# Antibody Fv variants against a Rhizobiaceae PilZ domain-containing protein

Target, a PilZ domain-containing protein from Rhizobiaceae: MEQPDRRRQPRLRALKAGRAILPGGHSTFDCMIRNLSPLGAKVSFESTADIPPQFRLRLEDGTTHDCAVKWRSPREIGVEFLDALAS

Starting Fv, numbered sequentially along each chain: VH: QVQLVQSGAEVKKPGSSVKVSCKASGGSFKYLTISWVRQAPGQGLEWMGRITFAWGTANYAQKFQGRVTITADKSTSTAYMELSSLRSEDTAVYYCARRDYDKSHSPNALLYWGQGTLVTVSS VL: DIQMTQSPSSVSASVGDRVTITCRASQGIRNYLAWYQQTPGKAPKLLIYAASSLQSGVPSRFSGSGSGTDFTLTISSLQPEDFATYYCQQSYLRPYTFGPGTKVDIK

Co-folded model of the target and the binder:
Amino acid sequence: MEQPDRRRQPRLRALKAGRAILPGGHSTFDCMIRNLSPLGAKVSFESTADIPPQFRLRLEDGTTHDCAVKWRSPREIGVEFLDALAS
Amino acid sequence: QVQLVQSGAEVKKPGSSVKVSCKASGGSFKYLTISWVRQAPGQGLEWMGRITFAWGTANYAQKFQGRVTITADKSTSTAYMELSSLRSEDTAVYYCARRDYDKSHSPNALLYWGQGTLVTVSS
Amino acid sequence: DIQMTQSPSSVSASVGDRVTITCRASQGIRNYLAWYQQTPGKAPKLLIYAASSLQSGVPSRFSGSGSGTDFTLTISSLQPEDFATYYCQQSYLRPYTFGPGTKVDIK
Repeated sequence: MEQPDRRRQPRLRALKAGRAILPGGHSTFDCMIRNLSPLGAKVSFESTADIPPQFRLRLEDGTTHDCAVKWRSPREIGVEFLDALAS
Repeated sequence: QVQLVQSGAEVKKPGSSVKVSCKASGGSFKYLTISWVRQAPGQGLEWMGRITFAWGTANYAQKFQGRVTITADKSTSTAYMELSSLRSEDTAVYYCARRDYDKSHSPNALLYWGQGTLVTVSS
Repeated sequence: DIQMTQSPSSVSASVGDRVTITCRASQGIRNYLAWYQQTPGKAPKLLIYAASSLQSGVPSRFSGSGSGTDFTLTISSLQPEDFATYYCQQSYLRPYTFGPGTKVDIK
């Protein structure tokens, strides 16, 4: 879900930077994380064409999540966190 | 052709454990996820959990948390579901199922199903 | 957990009839809804994914609609091979719960 309005600073970094790590560990893609929750996130990429159906997401703070794609557009992917506990 | 082949039927006593196997063949295995669904006689379908092979990550329905363990062996493309502390209400057909990783934007829709494994729990 | 309900629990219909089955989620699940057909003694078969997308190889007489909490499976002209039980399943939040099923009997 979208977060509330953040109009005070038009260029403010409201997003968390991250990196998508593909299985095997040889390929990574820079990304920005939106709508982060304990169960999932919306993740923005320059392009989603090469992002596989599963990847590991690493945030700048060292946090990692095992992700499965729930939906995809040319620049965004909605993910479910596979390593999160349900309820 | 994509197939899921499960181990054979089992008869178990209350308090024991059962381990059902599910071997995947055909199709791509790189992003394989195997889900486990059971169906008691005359009843509906109940999602138990799943495992992703790429990372070894398993998720369980809370109802089964602590009693179910789902594991995977990448080298044989086989998933295992073990249910412990069996009770008579665990009598069911246990299915494994997977999605088509190549084409789906609905990653949890279950396209391919195993033949089912009947587990009977009786004294 | 998200509860799924289905209506009716059963229906008797003739070949050629239009059959409508509804599925309701206890909270919004967007379009993360699948429909399955199960004949006696067999594993379920995927018919519809993403609420309205017809799975490859499934006859066009099957269609799905809805979003949010209310969903419908329609069989436009019932065939003899369609007598079965139909289940919806949400894939929005774990556990990915199924509806209780709707049994369609051919008269």

All structures and binding outcomes here are computed predictions, not experimental measurements.

## 1. Heavy T57D, light R94P

Swapping heavy T57D and light R94P is predicted to impair binding severely. In the baseline, heavy T57 (CDR-H2) hydrogen-bonds to target D66 and rests against L82 and D83. Light R94 (CDR-L3) salt-bridges target E80 and hydrogen-bonds to the F81 backbone. The variant cannot be placed reliably. Aspartate may be repelled by its acidic neighbours, and proline can make neither of arginine's bonds.

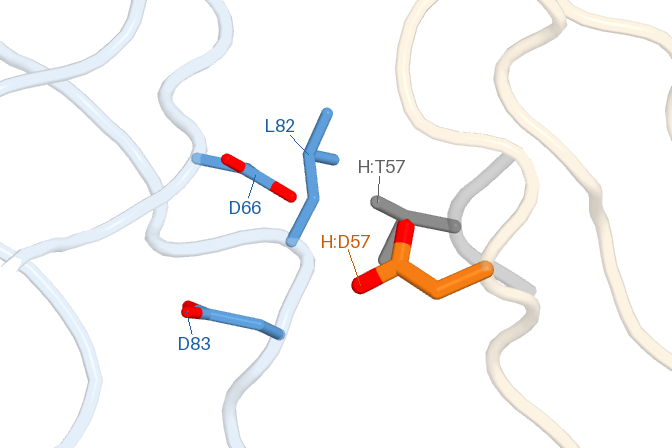
Heavy T57D overlaid on the earlier pose near target D66, L82 and D83, with the old side chain gray, the new orange and the target blue. These views use one predicted model apiece and draw its polar contacts as dashes; the text counts only contacts that most of the models share.

## 2. Heavy T52S, T57Y, S106Q

Heavy T52S, T57Y and S106Q together give a large predicted loss. Heavy T52 normally sits against target Q54 and L82, while heavy S106 (CDR-H3) only grazes target K70. With no dependable pose, the cause is uncertain: serine gives up a methyl group, and tyrosine may crowd the space beside target L82.

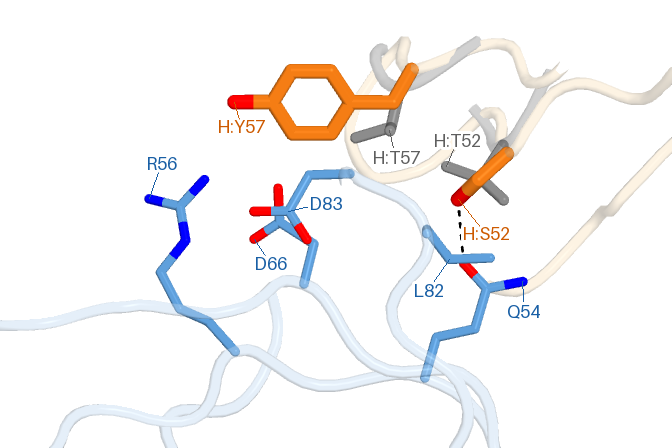
Heavy T57Y and T52S near target Q54, R56, D66, L82 and D83.

## 3. Heavy W55E, A109Y, light R94T

The variant with heavy W55E, heavy A109Y and light R94T is expected to reduce affinity sharply. Heavy W55 covers target L22, P23, F55, R56 and D66, whereas heavy A109 makes no lasting contact. The new arrangement is unresolved, but glutamate would replace a broad aromatic face with a negative charge near target D66. Light T94 also cannot form a salt bridge.

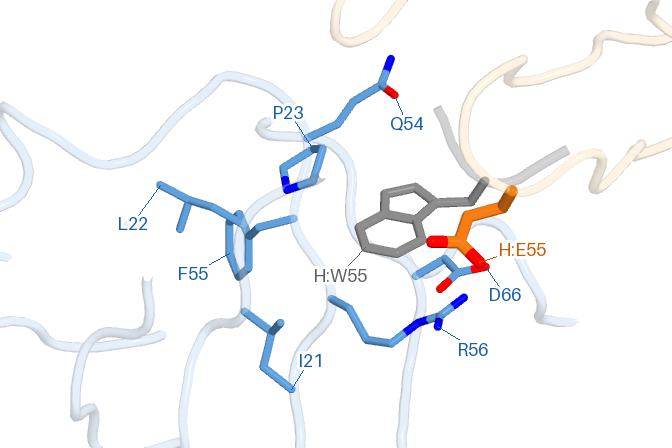
Heavy W55E overlaid on the earlier pose near target L22, P23, F55, R56 and D66.

## 4. Heavy Y31R, R50H, A54T

With heavy Y31R, R50H and A54T, the Fv is predicted to bind far more weakly. Heavy Y31 (CDR-H1) lies against target P23, P52, P53 and Q54, and its backbone bonds to Q54. Heavy R50 pairs with target E80, and heavy A54 touches target P23. No reliable pose emerges. Arginine probably suits the prolines less than a ring does, and histidine is a shorter, mostly neutral partner for E80.

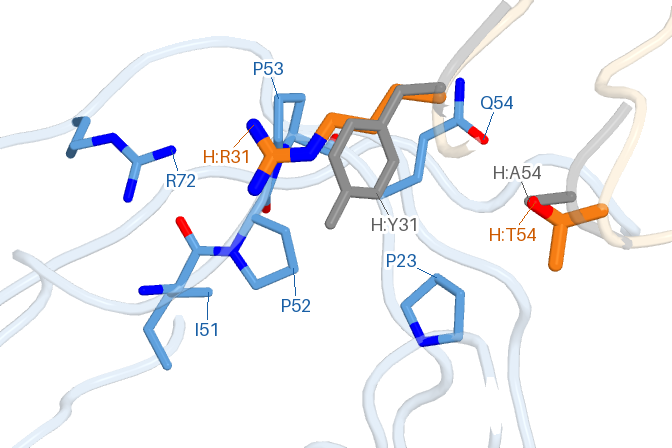
Heavy Y31R and A54T overlaid on the earlier pose near target P23, P52, P53 and Q54.

## 5. Heavy Y31R, light R94L, Y96N

Combining heavy Y31R with light R94L and Y96N brings a large predicted loss. Light R94 and Y96 both bond to target E80 in the baseline; leucine cannot, and asparagine may not reach. The variant's placement is uncertain, so these effects cannot be separated from losing the heavy Y31 ring.

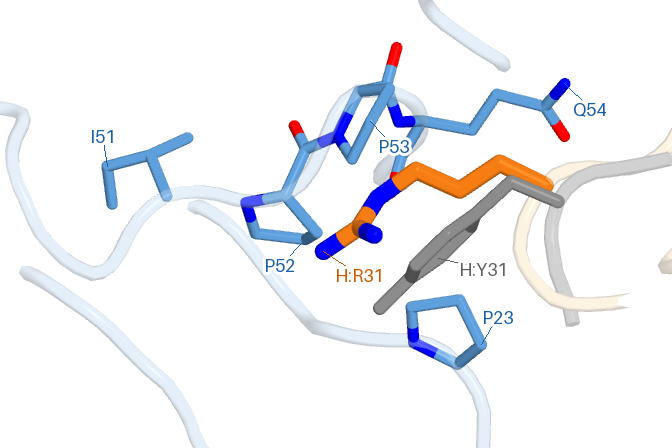
Heavy Y31R overlaid on the earlier pose near target P23, I51, P52, P53 and Q54.

## 6. Heavy Y31R, light Y32F

Heavy Y31R plus light Y32F is predicted to impair binding greatly. Light Y32 (CDR-L1) rests on target K70, and phenylalanine removes only its hydroxyl. Again there is no trustworthy pose. Heavy Y31R, shared with the previous two variants, is the likelier cause, though it is never tested alone.

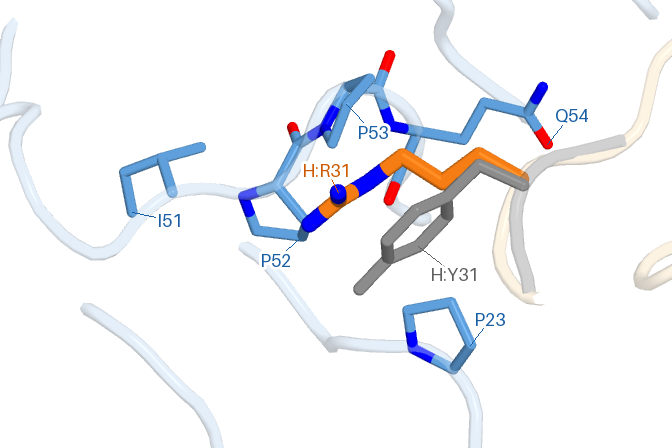
Heavy Y31R overlaid on the earlier pose beside target P23, P52, P53 and Q54.

## 7. Heavy S104D, H105G

Heavy S104D and H105G are expected to enhance affinity. In CDR-H3, S104 has no persistent contact and H105 only brushes target R72. Now heavy D104 brushes R72, and heavy G105 lightly meets target V69, K70 and W71. Such faint contacts explain little, though aspartate may complement the basic patch and glycine may let the loop settle. Both swaps enter the baseline.

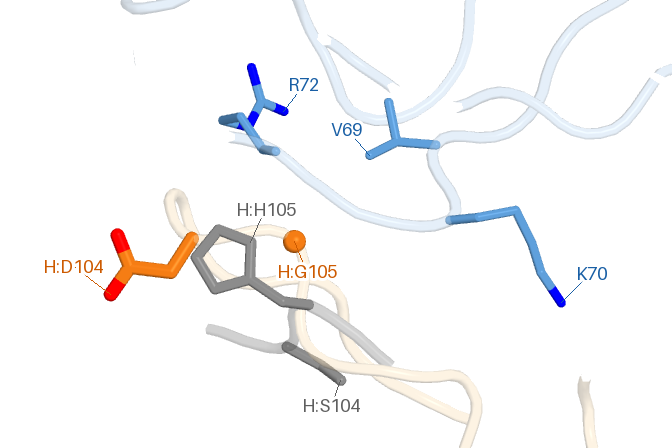
Heavy H105G and S104D near target V69, K70 and R72.

## 8. Heavy N59H, R99K, light Y92N

The variant carrying heavy N59H, heavy R99K and light Y92N is predicted to bind more weakly. Heavy N59 hydrogen-bonds to the target L82 backbone, whereas histidine simply leans on D83. Heavy K99 loses arginine's faint touch on target A68. Light N92 turns a marginal contact with target K70 into a bond from its own backbone, which apparently does not compensate. The baseline stays.

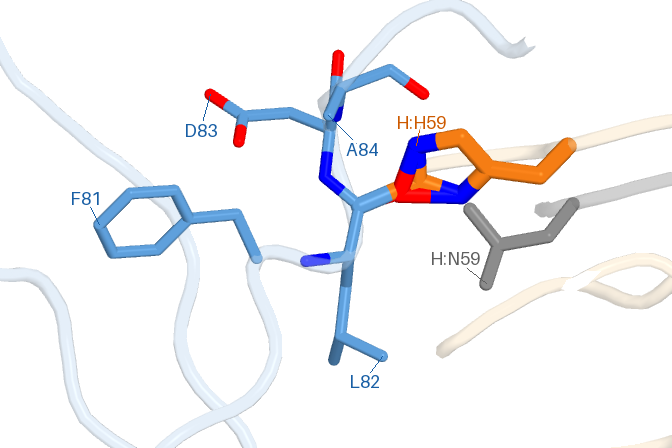
Heavy N59H near target F81, L82, D83 and A84.

## 9. Heavy W55F, P107Y, light Y92E

Introducing heavy W55F, heavy P107Y and light Y92E is predicted to improve binding. Heavy F55 leaves target L22 and P23, keeps target F55, R56 and D66, and adds Q54. Where heavy P107 only skimmed target K70, tyrosine makes a backbone-to-backbone bond with it and lies against W71. Unlike proline, it has an amide hydrogen to offer, which may help. The light E92 backbone also bonds to target K70.

Elsewhere, heavy A54 gains packing and a backbone bond with target Q54, and heavy R99 bonds to the target V69 backbone, while heavy T57 releases target D66. All three swaps are carried forward, their shares unknown.

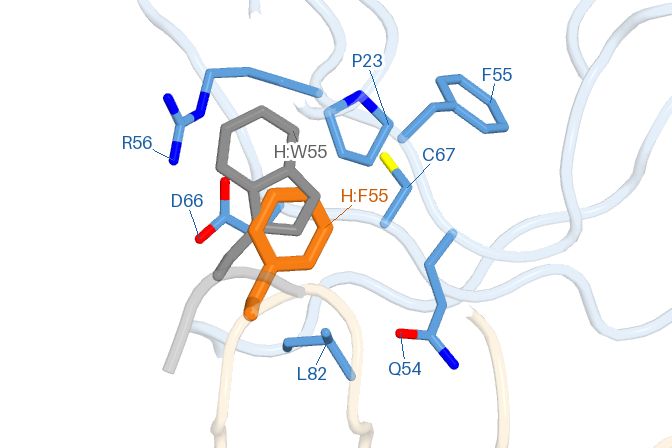
Heavy W55F near target P23, Q54, F55, R56 and D66.

## 10. Heavy L32F, Y107R, light Y32L

Heavy L32F, heavy Y107R and light Y32L produce a predicted loss. Heavy position 32 remains marginal at target Q54. Heavy R107 still touches target W71 but loses the backbone bond to K70. Light L32 rests on W71, giving up tyrosine's hydrogen bond to it and its packing against K70.

Light E92 gains a salt bridge to target K70, but the light S91 bond to K70, the heavy N108 bond to target E80 and the heavy K103 contact with target R72 disappear. Rings may brace this region better. The baseline stays.

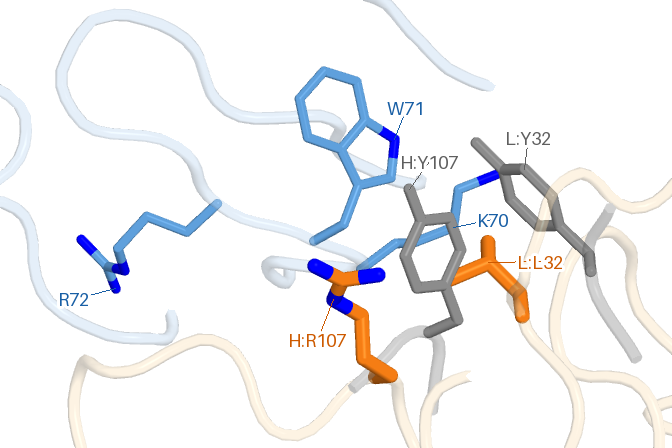
Heavy Y107R and light Y32L near target K70, W71 and R72.

## 11. Heavy R99H, Y107P, light R94V

Together, heavy R99H, heavy Y107P and light R94V are expected to reduce affinity. Heavy H99 and P107 both disengage, dropping the contacts with target V69, K70 and W71. Light V94 merely grazes target E80, without arginine's salt bridge or its bond to the A84 backbone. Heavy Y31 also leaves target P23, and heavy A54 leaves Q54. New hydrogen bonds from heavy T57, heavy N59 and light Y32 seem insufficient, and nothing is kept.

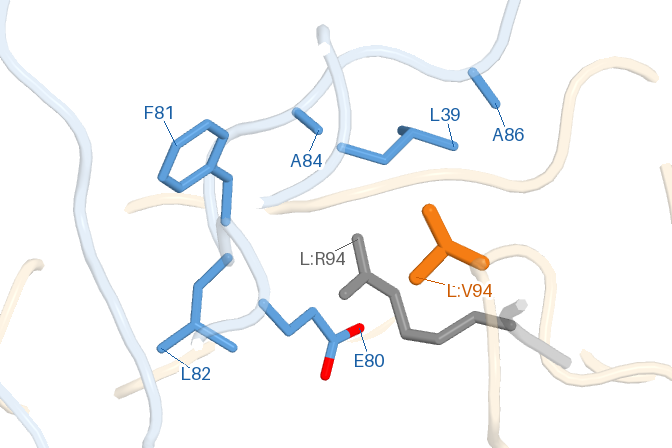
Light R94V near target L39, E80, F81 and A84.

## 12. Heavy Y107G, N108Q, light R94W

With heavy Y107G, heavy N108Q and light R94W, the Fv is predicted to bind more weakly. Heavy G107 loses target K70 and W71, and heavy Q108 trades asparagine's bond to target E80 for a faint touch on K70. Light W94 replaces polar bonds with packing against target E80 and L85. The pose moves, and heavy T52 and A54 leave target Q54 despite gains elsewhere. Losing heavy Y107 is the common thread in variants 10 to 12. The baseline stays.

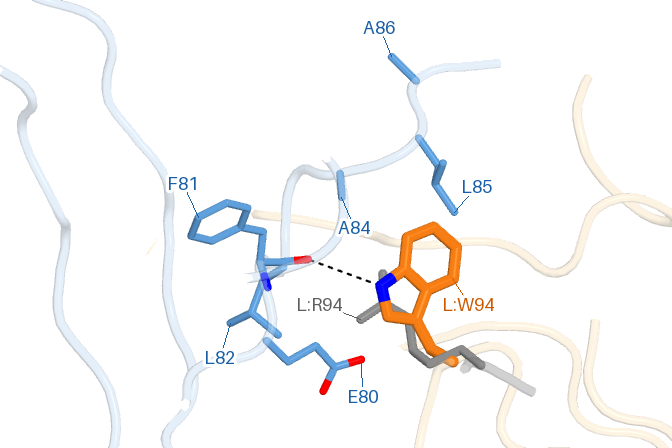
Light R94W near target E80, F81, A84 and L85.

## 13. Heavy F55P, T57I, light R94Y

Heavy F55P, heavy T57I and light R94Y are predicted to impair binding severely. The variant has no dependable placement. Proline removes the ring covering target Q54, F55, R56 and D66 and may distort CDR-H2. Isoleucine adds bulk beside target L82, and tyrosine offers target E80 no charge.

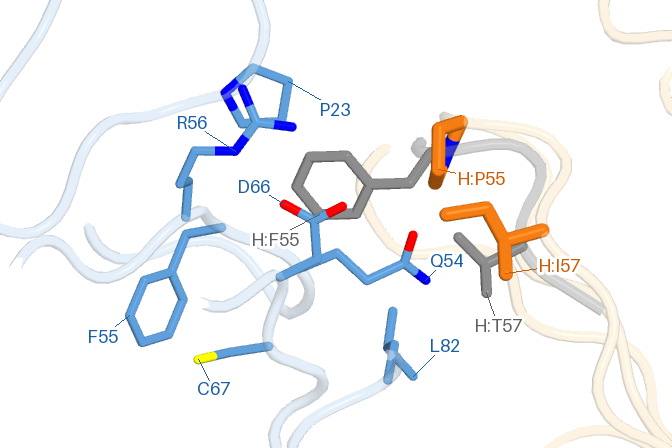
Heavy F55P and T57I overlaid on the earlier pose near target Q54, F55, R56, D66 and L82.

## 14. Heavy A54V, light Y32F, L93I

Heavy A54V with light Y32F and L93I yields a predicted gain. Heavy V54 gives up alanine's contacts with target Q54 and settles against P23. Light F32 loses the hydrogen bond to target W71 but lies against both K70 and W71, while light I93 keeps leucine's contact with target L39. Heavy F55 exchanges target R56 for L82, and light E92 gains a salt bridge to target K70.

Better nonpolar fit may explain the gain, and tolerance of light F32 strengthens the case against heavy Y31R in variant 6. All three swaps join the baseline.

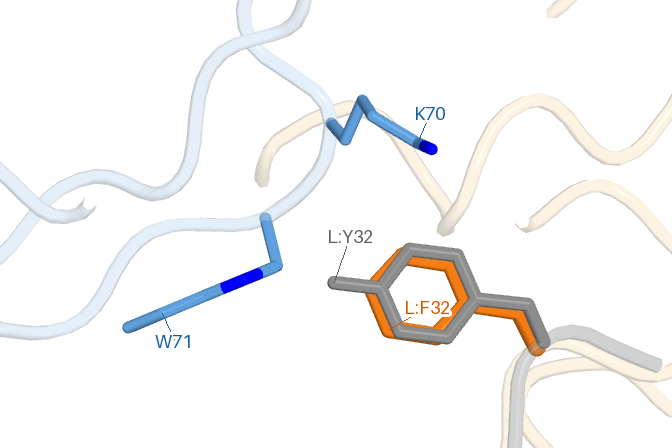
Light Y32F near target K70 and W71.

## 15. Heavy R99H, N108S, light R94I

Heavy R99H, heavy N108S and light R94I leave predicted binding essentially unchanged. Heavy H99 loses the target V69 backbone, and heavy S108 lets go of target E80 and only skims K70. Light I94 abandons target E80, F81 and A84 to rest on L85. As the pose shifts, heavy Y107 gains packing against target K70 and light E92 loses its salt bridge. The new packing may offset the lost bonds, so light R94 appears replaceable here. The baseline stays.

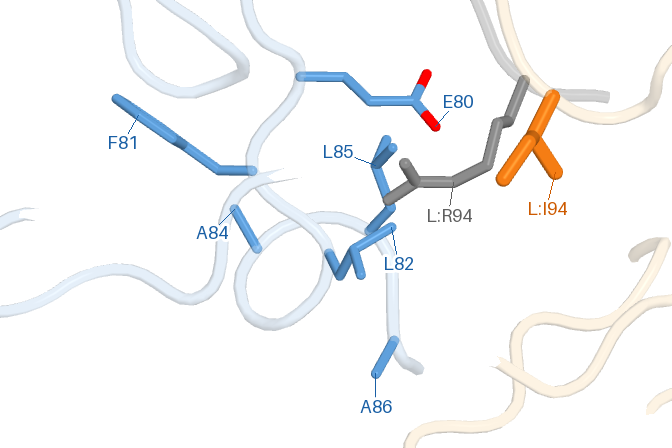
Light R94I near target E80, F81, A84 and L85.

## 16. Heavy Y31L, Y101Q, light I93L

Swapping heavy Y31L, heavy Y101Q and light I93L is expected to reduce affinity greatly. Heavy L31 retains target P53 and Q54 but loses P23 and P52. Heavy Q101 trades tyrosine's packing on target P53 for a hydrogen bond to Q54. Light L93 only brushes target L39, and the light E92 salt bridge breaks. Stripping both rings from the proline patch is the likeliest cause. None of the swaps is kept.

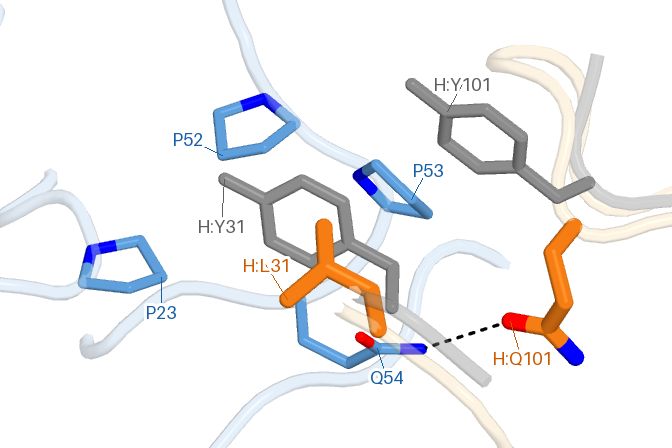
Heavy Y31L and Y101Q near target P23, P52, P53 and Q54.

## The final design

Variant 14 is the best overall, predicted to bind far more tightly than the start, with a confidently modelled interface. It carries heavy A54V, W55F, S104D, H105G and P107Y, and light Y32F, Y92E and L93I.

Final sequence: VH: QVQLVQSGAEVKKPGSSVKVSCKASGGSFKYLTISWVRQAPGQGLEWMGRITFVFGTANYAQKFQGRVTITADKSTSTAYMELSSLRSEDTAVYYCARRDYDKDGSYNALLYWGQGTLVTVSS VL: DIQMTQSPSSVSASVGDRVTITCRASQGIRNFLAWYQQTPGKAPKLLIYAASSLQSGVPSRFSGSGSGTDFTLTISSLQPEDFATYYCQQSEIRPYTFGPGTKVDIK

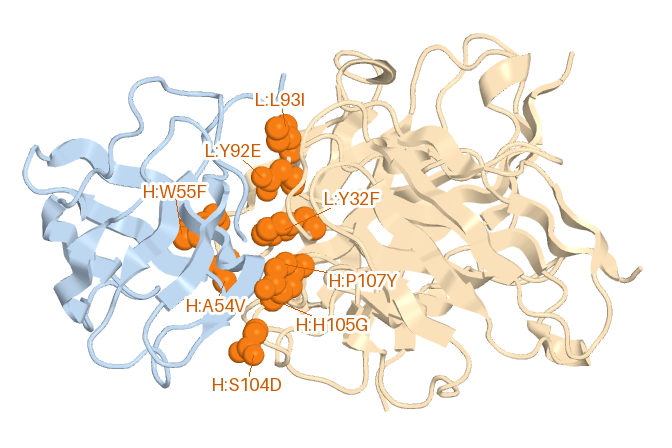
The final complex, target pale blue and binder pale orange, with side chains that differ from the start as orange spheres.

## What this target wants

The predictions favor aromatic cover of the target's P23, P52 and P53 by heavy Y31 and Y101, with heavy V54 alongside. They also favor a ring at heavy 55 and compact threonines at heavy 52 and 57, by target Q54 and L82.

Along target V69 to R72, they favor rings at heavy 107 and light 32, backbone bonds from heavy D104 and Y107 and light S91 and E92, and glycine at heavy 105. Target E80 takes positive or hydrogen-bonding partners: heavy R50 and N108, and light R94 and Y96. That network has some slack, since one variant does without both heavy N108 and light R94 at no predicted cost.

Every swap comes with others, so these preferences are inferred. On that evidence, the predictions argue against removing the rings at heavy 31, 55, 101 or 107, and against placing acidic side chains beside target D66.